User: The site on tRNA pseudouridine synthase A from Blochmanniella floridana mixes charged side chains, nonpolar patches and exposed backbone. How does a nanobody satisfy all of these on one surface?

The target sequence is: MQKLVLGVEYDGSMYCGWQKQKCVSSIQSCLEYALSKVSSESILVFCGGRTDSGVHALEQIVHFETQLKCSRSAWTLGVNCHLPNDICVRWVSEVDNSFHARFSAISRRYCYFIYNNRIRSAVFCKRVWSYSRFLDVNKMSKAAQYLLGENDFSVFRSSGSQSCSTNRNIYHLRVIRQGHYVVIDIRANAFLYRMVRNIVGSLVEVGCGNKPVTWILELLKNYRGSLNRITAPASGLYLVEIKYPRYYLFQK

The starting nanobody is: QVQLQESGGGLVQAGGSLRLSCAASGTTLSTQAVGWYRQAPGKEREFVATILSNGFTAYADSVKGRFTISRDNAKNTVYLQMNSLKPEDTAVYYCAVESPYPDDDDYWGQGTQVTVSS

Backbone model:
Amino acid sequence: MQKLVLGVEYDGSMYCGWQKQKCVSSIQSCLEYALSKVSSESILVFCGGRTDSGVHALEQIVHFETQLKCSRSAWTLGVNCHLPNDICVRWVSEVDNSFHARFSAISRRYCYFIYNNRIRSAVFCKRVWSYSRFLDVNKMSKAAQYLLGENDFSVFRSSGSQSCSTNRNIYHLRVIRQGHYVVIDIRANAFLYRMVRNIVGSLVEVGCGNKPVTWILELLKNYRGSLNRITAPASGLYLVEIKYPRYYLFQK
Amino acid sequence: QVQLQESGGGLVQAGGSLRLSCAASGTTLSTQAVGWYRQAPGKEREFVATILSNGFTAYADSVKGRFTISRDNAKNTVYLQMNSLKPEDTAVYYCAVESPYPDDDDYWGQGTQVTVSS
Repeated sequence: MQKLVLGVEYDGSMYCGWQKQKCVSSIQSCLEYALSKVSSESILVFCGGRTDSGVHALEQIVHFETQLKCSRSAWTLGVNCHLPNDICVRWVSEVDNSFHARFSAISRRYCYFIYNNRIRSAVFCKRVWSYSRFLDVNKMSKAAQYLLGENDFSVFRSSGSQSCSTNRNIYHLRVIRQGHYVVIDIRANAFLYRMVRNIVGSLVEVGCGNKPVTWILELLKNYRGSLNRITAPASGLYLVEIKYPRYYLFQK
Repeated sequence: QVQLQESGGGLVQAGGSLRLSCAASGTTLSTQAVGWYRQAPGKEREFVATILSNGFTAYADSVKGRFTISRDNAKNTVYLQMNSLKPEDTAVYYCAVESPYPDDDDYWGQGTQVTVSS
């Protein structure tokens, strides 16, 4: 019995999220199928950060247990032969049995891509958020500063979550323009349900001029159960990286 | 800015117990990944235990069942309860706050000596 960790890339646009559900396509079900075909076992997987329907990952972290000892190529190239083209195992590593992809994580990093142009993107329509109004990234950046550090982020949580705590620690939140793209880059210890998409939606309200910079602070500090009015589309959101304790050195 | 101070080390007989404390200033430990490491003379620093902001804990195999890591948020302090101590547990014990960034250095305390006599 050994525990393995996978780095997994996927385009989530054709999937109903990470989580396996009855009668729908999920990233988890595809991966479990492919792993089970290689090992001839019934494989269960656990991820570091569940992604909603339409959300992408550059490096989702997944762990599972297996009795099969085989080559790294079997767990990468071999598993990929059984996966759809939009899901790919990038690497595999052995890991200590105490490891858990979700619970051992120290931080998660997401990037959000907005194509900010009057004319929408056809080529990347399911991989970005096309937004037609001009976004003032300087104002968005100023508003983002209020969100840094440890705060109660319940205002940015969508209903349907039963987290033990709504306190989180945002280590960075950057808003950068490059050409027609506005990129939001965020790292935290963990995120509440749809928290990143709700933050992005709120920052866009500031960027387009609908709300002042101080509105973000008002939401954060004076929240009394009001819902975030705008949730950014899943298409622009990418899980980029998950950090684990140094004890769990991965051989990528 | 971030400062970590270990205490609670000392000399103890085999089979005995000690509780180490790691107090922090310049950061809030309840939102951090905090670990205990140890280094015996002539050996490399090794992992002992960790506690994450979500309450997840993990232990090195050599200490499982004997050591317990815990956190007191009101005191901004992390503890290592060490029971059934053995001579091979003799080391300098360090508290560390692990950076949330893959490329950054961690913050370390000065260490506290634990000596277990037979």

Model: It has to match shape and charge while replacing the hydrogen bonds to water that buried polar groups give up. Every structure and outcome here is a prediction, with no measured affinity behind it. Each mutant is compared with the template, the best design so far, and numbering is sequential along each chain, following no antibody scheme.

User: With Ser53→Tyr in CDR2, is the binder predicted to hold the target more firmly?

Model: No, about as firmly as before. Serine only grazes the target's Asn189. Tyrosine lies against the target's Asn189 and Ala190 and hydrogen-bonds to its Arg108, while the binder's Leu52 gains contact with target Pro245. The cost of stripping water from polar groups may cancel these gains. The template stays.

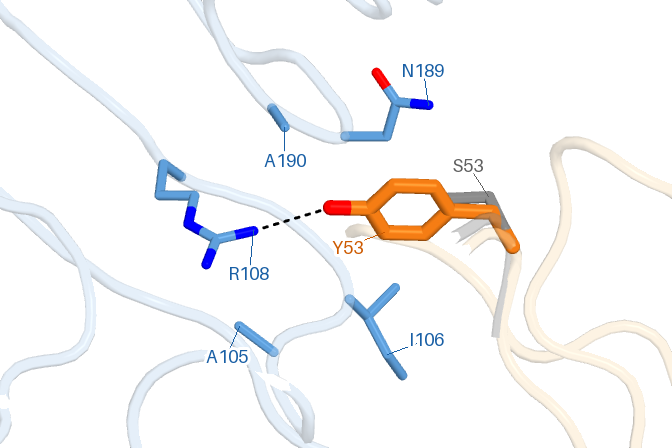
Ser53→Tyr, with the old side chain in gray, the new one in orange, and target residues including Arg108, Asn189 and Ala190 in blue. The close-ups each come from a single predicted structure, whose polar contacts are dashed; the text counts only contacts that most of the models share.

User: Would the Phe56→Val mutant, also in CDR2, lose grip in the model?

Model: Yes, its predicted grip loosens greatly. Phenylalanine rests on the target's loop residues Phe103 and Ser104, whereas valine makes no lasting contact. It is still nonpolar, but probably too short to reach the loop.

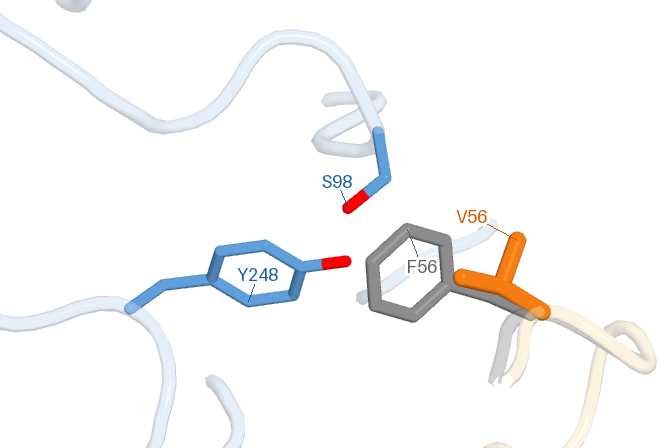
Phe56→Val with target Ser98 and Tyr248, the old binder overlaid on the new pose.

User: Relative to the template, is Phe56→Ser expected to be tighter or looser?

Model: Much looser, by prediction. Serine merely brushes target Phe103. Farther away, the target's Lys243 loses its salt bridge with binder Glu98 and its contact with binder Pro102. Both small replacements suggest that the ring's broad surface helps seat the binder, so Phe56 stays.

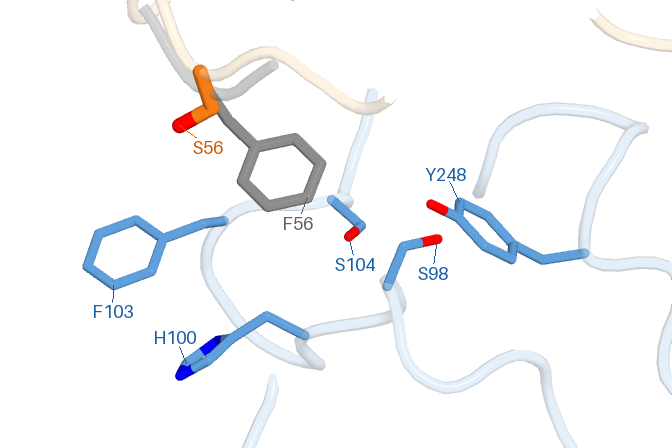
Phe56→Ser with nearby target residues, including His100, Phe103 and Ser104.

User: Would Asn54→Ala be a predicted step backward?

Model: Yes, modelled binding worsens. This CDR2 asparagine hydrogen-bonds to the backbone of target Phe103. Alanine's methyl group cannot do so and finds no other steady contact, which likely explains the loss. Asn54 is kept.

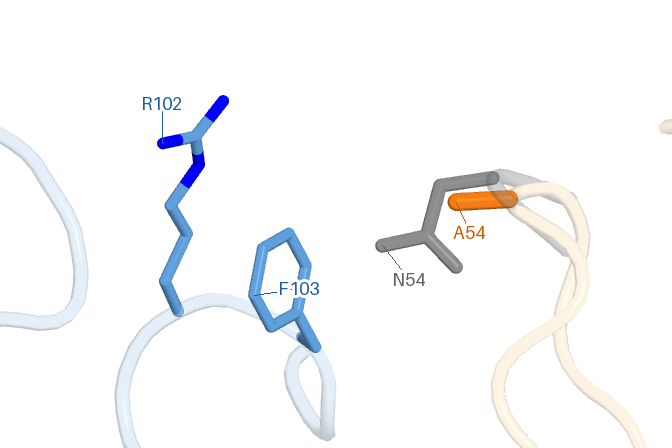
Asn54→Ala beside target Arg102 and Phe103.

User: True or false: Ser53→Phe changes predicted binding very little.

Model: False; predicted binding improves. Where serine hardly reaches target Asn189, phenylalanine covers both it and Ala190, and binder Leu52 picks up target Pro245. Tyrosine makes these contacts too, so the comparison points to its hydroxyl, which may cost more to accommodate than its bond to target Arg108 repays. This mutant becomes the template.

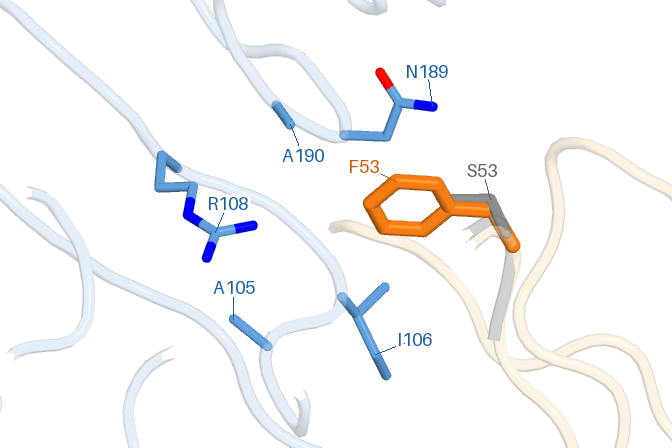
Ser53→Phe with target Arg108, Asn189 and Ala190 among the surrounding residues.

User: True or false: Pro102→Tyr, in CDR3, would outperform this template in the predictions.

Model: True, it is computed to bind better. Tyrosine keeps proline's contacts with target Glu241 and Lys243 and adds hydrogen bonds to the backbone of target Ile242 and Tyr244. The binder's backbone at positions 101 and 102 now bonds to target Arg246, although binder Tyr101 gives up its bond to the backbone of target Tyr171. A long ring with a polar tip seems well suited to reaching exposed backbone. The edit joins Phe53 in the template.

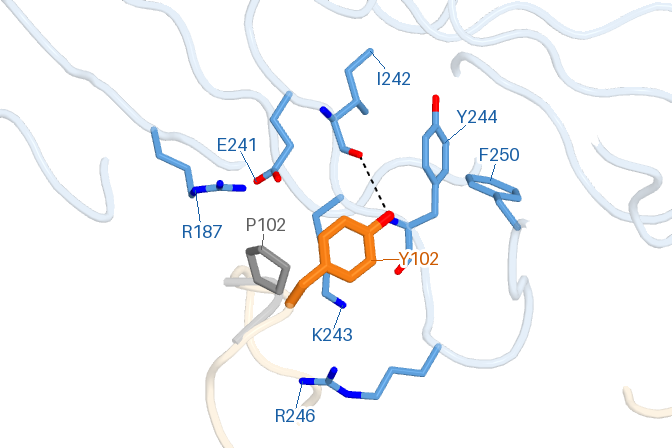
Pro102→Tyr with the target's Glu241 to Tyr244 stretch and Arg246.

User: Would Leu52→Tyr give a firmer predicted hold?

Model: No, a far weaker one in the model. In the template, this CDR2 leucine nestles among target Ser104, Ile106 and Pro245. The mutant yields no reliable bound arrangement, so its contacts cannot be read. Perhaps the longer, rigid ring does not fit the space. Leucine stays.

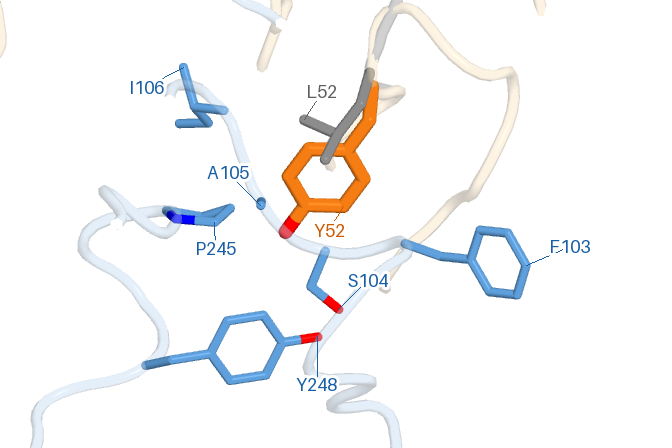
Leu52→Tyr overlaid on the template's pose, with target residues including Ser104, Ile106 and Pro245.

User: Is the Tyr102→Asp mutant expected to lose grip?

Model: Yes, its modelled grip loosens sharply. Aspartate forms a salt bridge with target Lys243 and keeps the main-chain bond to Arg246, but it loses tyrosine's bonds to the backbone of target Ile242 and Tyr244. It also puts negative charge beside target Glu241. Lost reach and repulsion plausibly outweigh both the salt bridge and the contacts that binder Thr31 gains with target Asn169 and Tyr171. The template is unchanged.

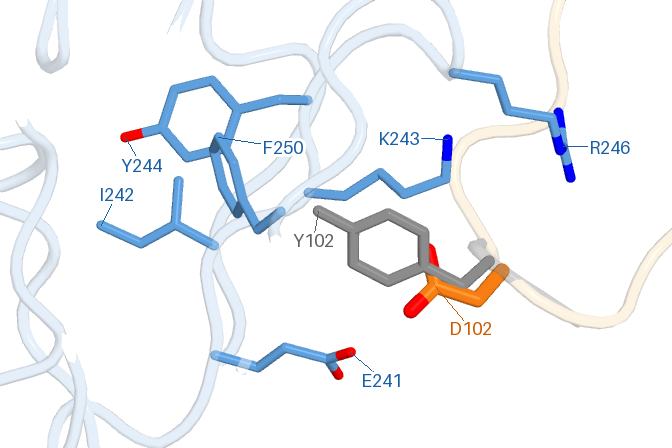
Tyr102→Asp with target residues including Glu241, Lys243 and Arg246.

User: Is Asp104→Gly, in CDR3, a tighter or a looser binder by prediction?

Model: Tighter, in the model. Both residues hydrogen-bond to target Arg246 through their own backbone, so the contacts do not explain the gain. Glycine might let the loop bend more comfortably, or ease the crowding of negative charge in this run of binder aspartates. Gly104 is carried into the template.

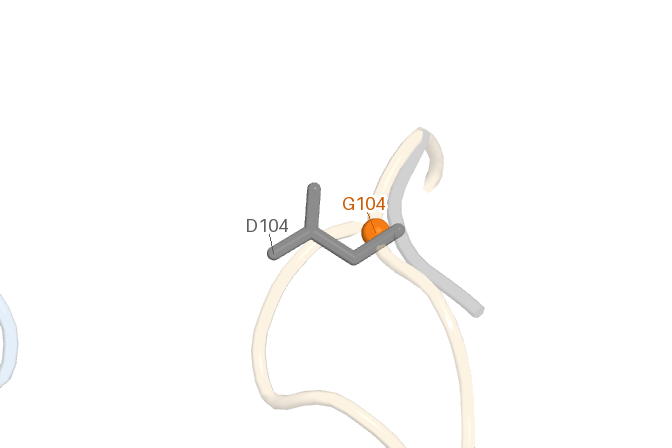
Asp104→Gly, with no target residue near enough to be drawn.

User: Would Asp106→Arg set the binder back in the predictions?

Model: Yes, computed binding worsens greatly. This CDR3 aspartate forms a salt bridge with target Arg246. Arginine still touches that residue but sets positive charge against positive. Binder Leu52 also loses target Ile106 and Pro245, and binder Glu98 loses Pro245, suggesting that the repulsion unsettles the wider interface. Asp106 stays.

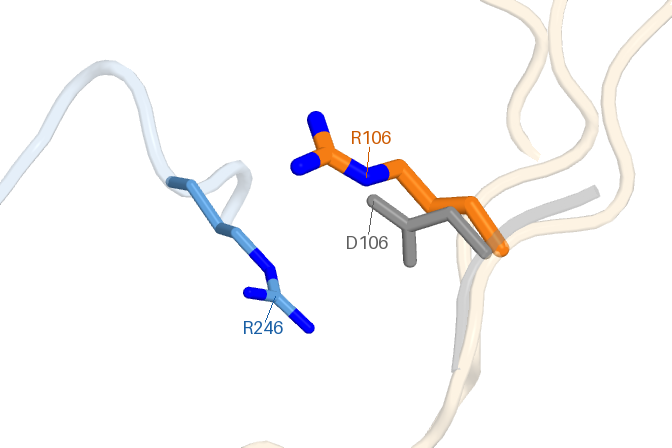
Asp106→Arg beside target Arg246.

User: True or false: Tyr102→Leu makes little difference to modelled binding.

Model: False; modelled binding deteriorates. Leucine still lies against target Glu241 and Lys243, but the hydrogen bonds to the backbone of target Ile242 and Tyr244 vanish, as do those from the binder's backbone at 101 and 102 to target Arg246. Nonpolar bulk apparently does only part of tyrosine's job, so tyrosine is retained.

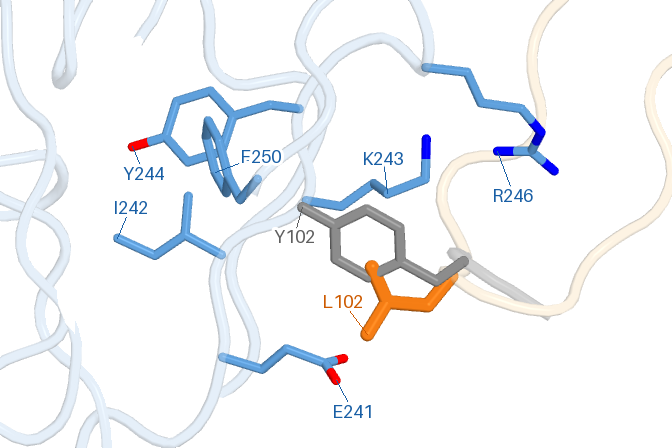
Tyr102→Leu with target Glu241 through Tyr244 and Arg246.

User: True or false: Ser99→Leu is expected to outperform the template.

Model: False, it is predicted to underperform by a wide margin. This CDR3 position keeps its backbone bond to target Lys243, and the changes appear elsewhere. Binder Tyr101 leaves target His172 and bonds instead to the backbone of target Tyr171, while binder Leu52 loses target Ile106. The larger side chain may reshape the loop without adding a contact of its own. Serine stays.

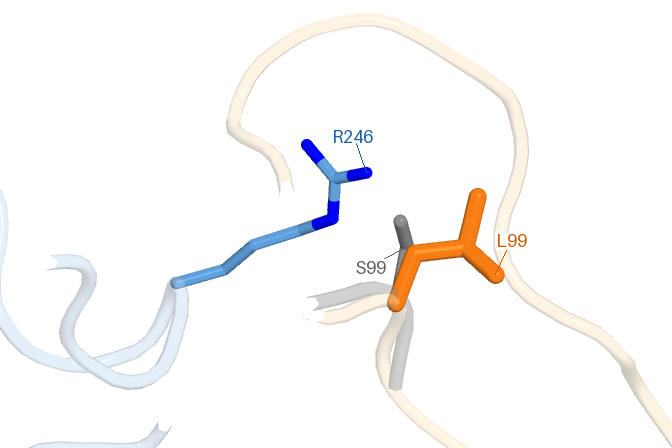
Ser99→Leu with target Arg246.

User: With Tyr101→Ile, would the binder hold on more firmly in the model?

Model: No, its predicted hold is far less firm. This CDR3 tyrosine lies against target Tyr171, His172 and Arg187, hydrogen-bonds to His172, and bonds through its backbone to target Arg246. Isoleucine keeps only Tyr171 and Arg187. Binder Leu52 and Glu98 lose target Ile106, and the salt bridge to target Lys243 passes from binder Glu98 to Asp103. Binder Thr31 gains target Asn169, but that seems poor compensation for a ring that both covers surface and hydrogen-bonds. Tyr101 is kept.

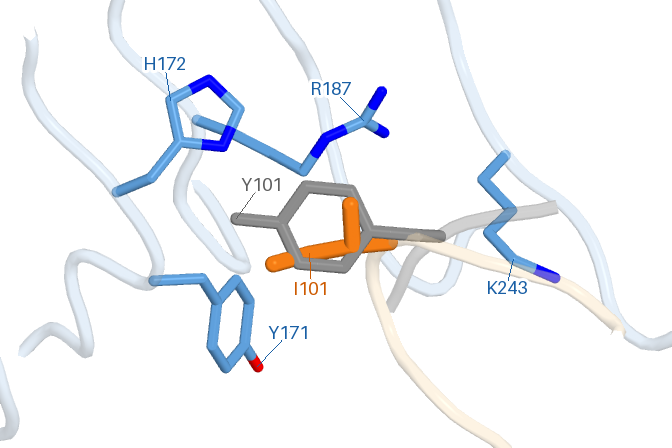
Tyr101→Ile with target Tyr171, His172, Arg187 and Lys243.

User: Would the Glu98→Tyr mutant be predicted to lose grip?

Model: Yes, its computed grip loosens greatly. This CDR3 glutamate forms salt bridges with target Lys243 and Arg246, bonds to the backbone of Arg246, and rests on target Ile106 and Pro245. Tyrosine retains only the contacts with Ile106 and Pro245. Binder Leu52 slips away from both, and binder Tyr101 loses its backbone bond to target Arg246. A neutral ring apparently cannot replace an acid that bridges these positive side chains, so Glu98 stays.

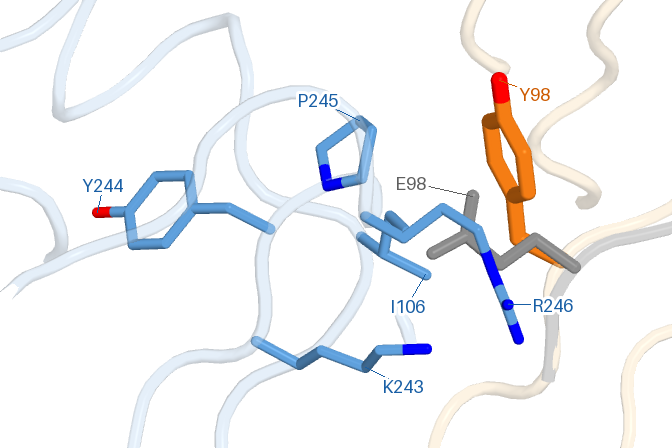
Glu98→Tyr with target residues including Ile106, Lys243, Pro245 and Arg246.

User: Which design comes out best overall?

Model: The one carrying Ser53→Phe + Pro102→Tyr + Asp104→Gly. It is predicted to bind far better than the start, and its interface is modelled with confidence.

Its sequence is: QVQLQESGGGLVQAGGSLRLSCAASGTTLSTQAVGWYRQAPGKEREFVATILFNGFTAYADSVKGRFTISRDNAKNTVYLQMNSLKPEDTAVYYCAVESPYYDGDDYWGQGTQVTVSS

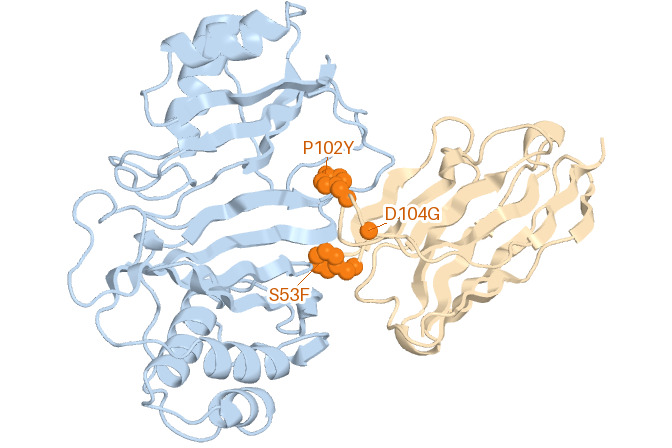
The final complex, with the target in pale blue, the binder in pale orange and the side chains that differ from the start as orange spheres.

User: What does this target want from a binder?

Model: In CDR2, the predictions favor nonpolar side chains of matching size: Leu52 among target Ser104, Ile106 and Pro245, Phe53 over target Asn189 and Ala190, and Phe56 against target Phe103 and Ser104. Binder Asn54 adds a hydrogen bond to that loop's backbone.

In CDR3, they favor acids at Glu98, facing target Lys243 and Arg246, and at Asp106, facing Arg246. Tyrosines suit binder positions 101 and 102, bonding to target His172 and to the backbone of target Ile242 and Tyr244 respectively. Small residues are preferred at binder Ser99 and Gly104.

They disfavor shrinking the binder's Phe56, enlarging its Leu52 or Ser99, and removing the polar groups of its Asn54, Glu98, Tyr101 or Tyr102. They also argue against placing like charge beside target Glu241 or Arg246. An added hydrogen bond or salt bridge seems to help only when the whole side chain suits its surroundings.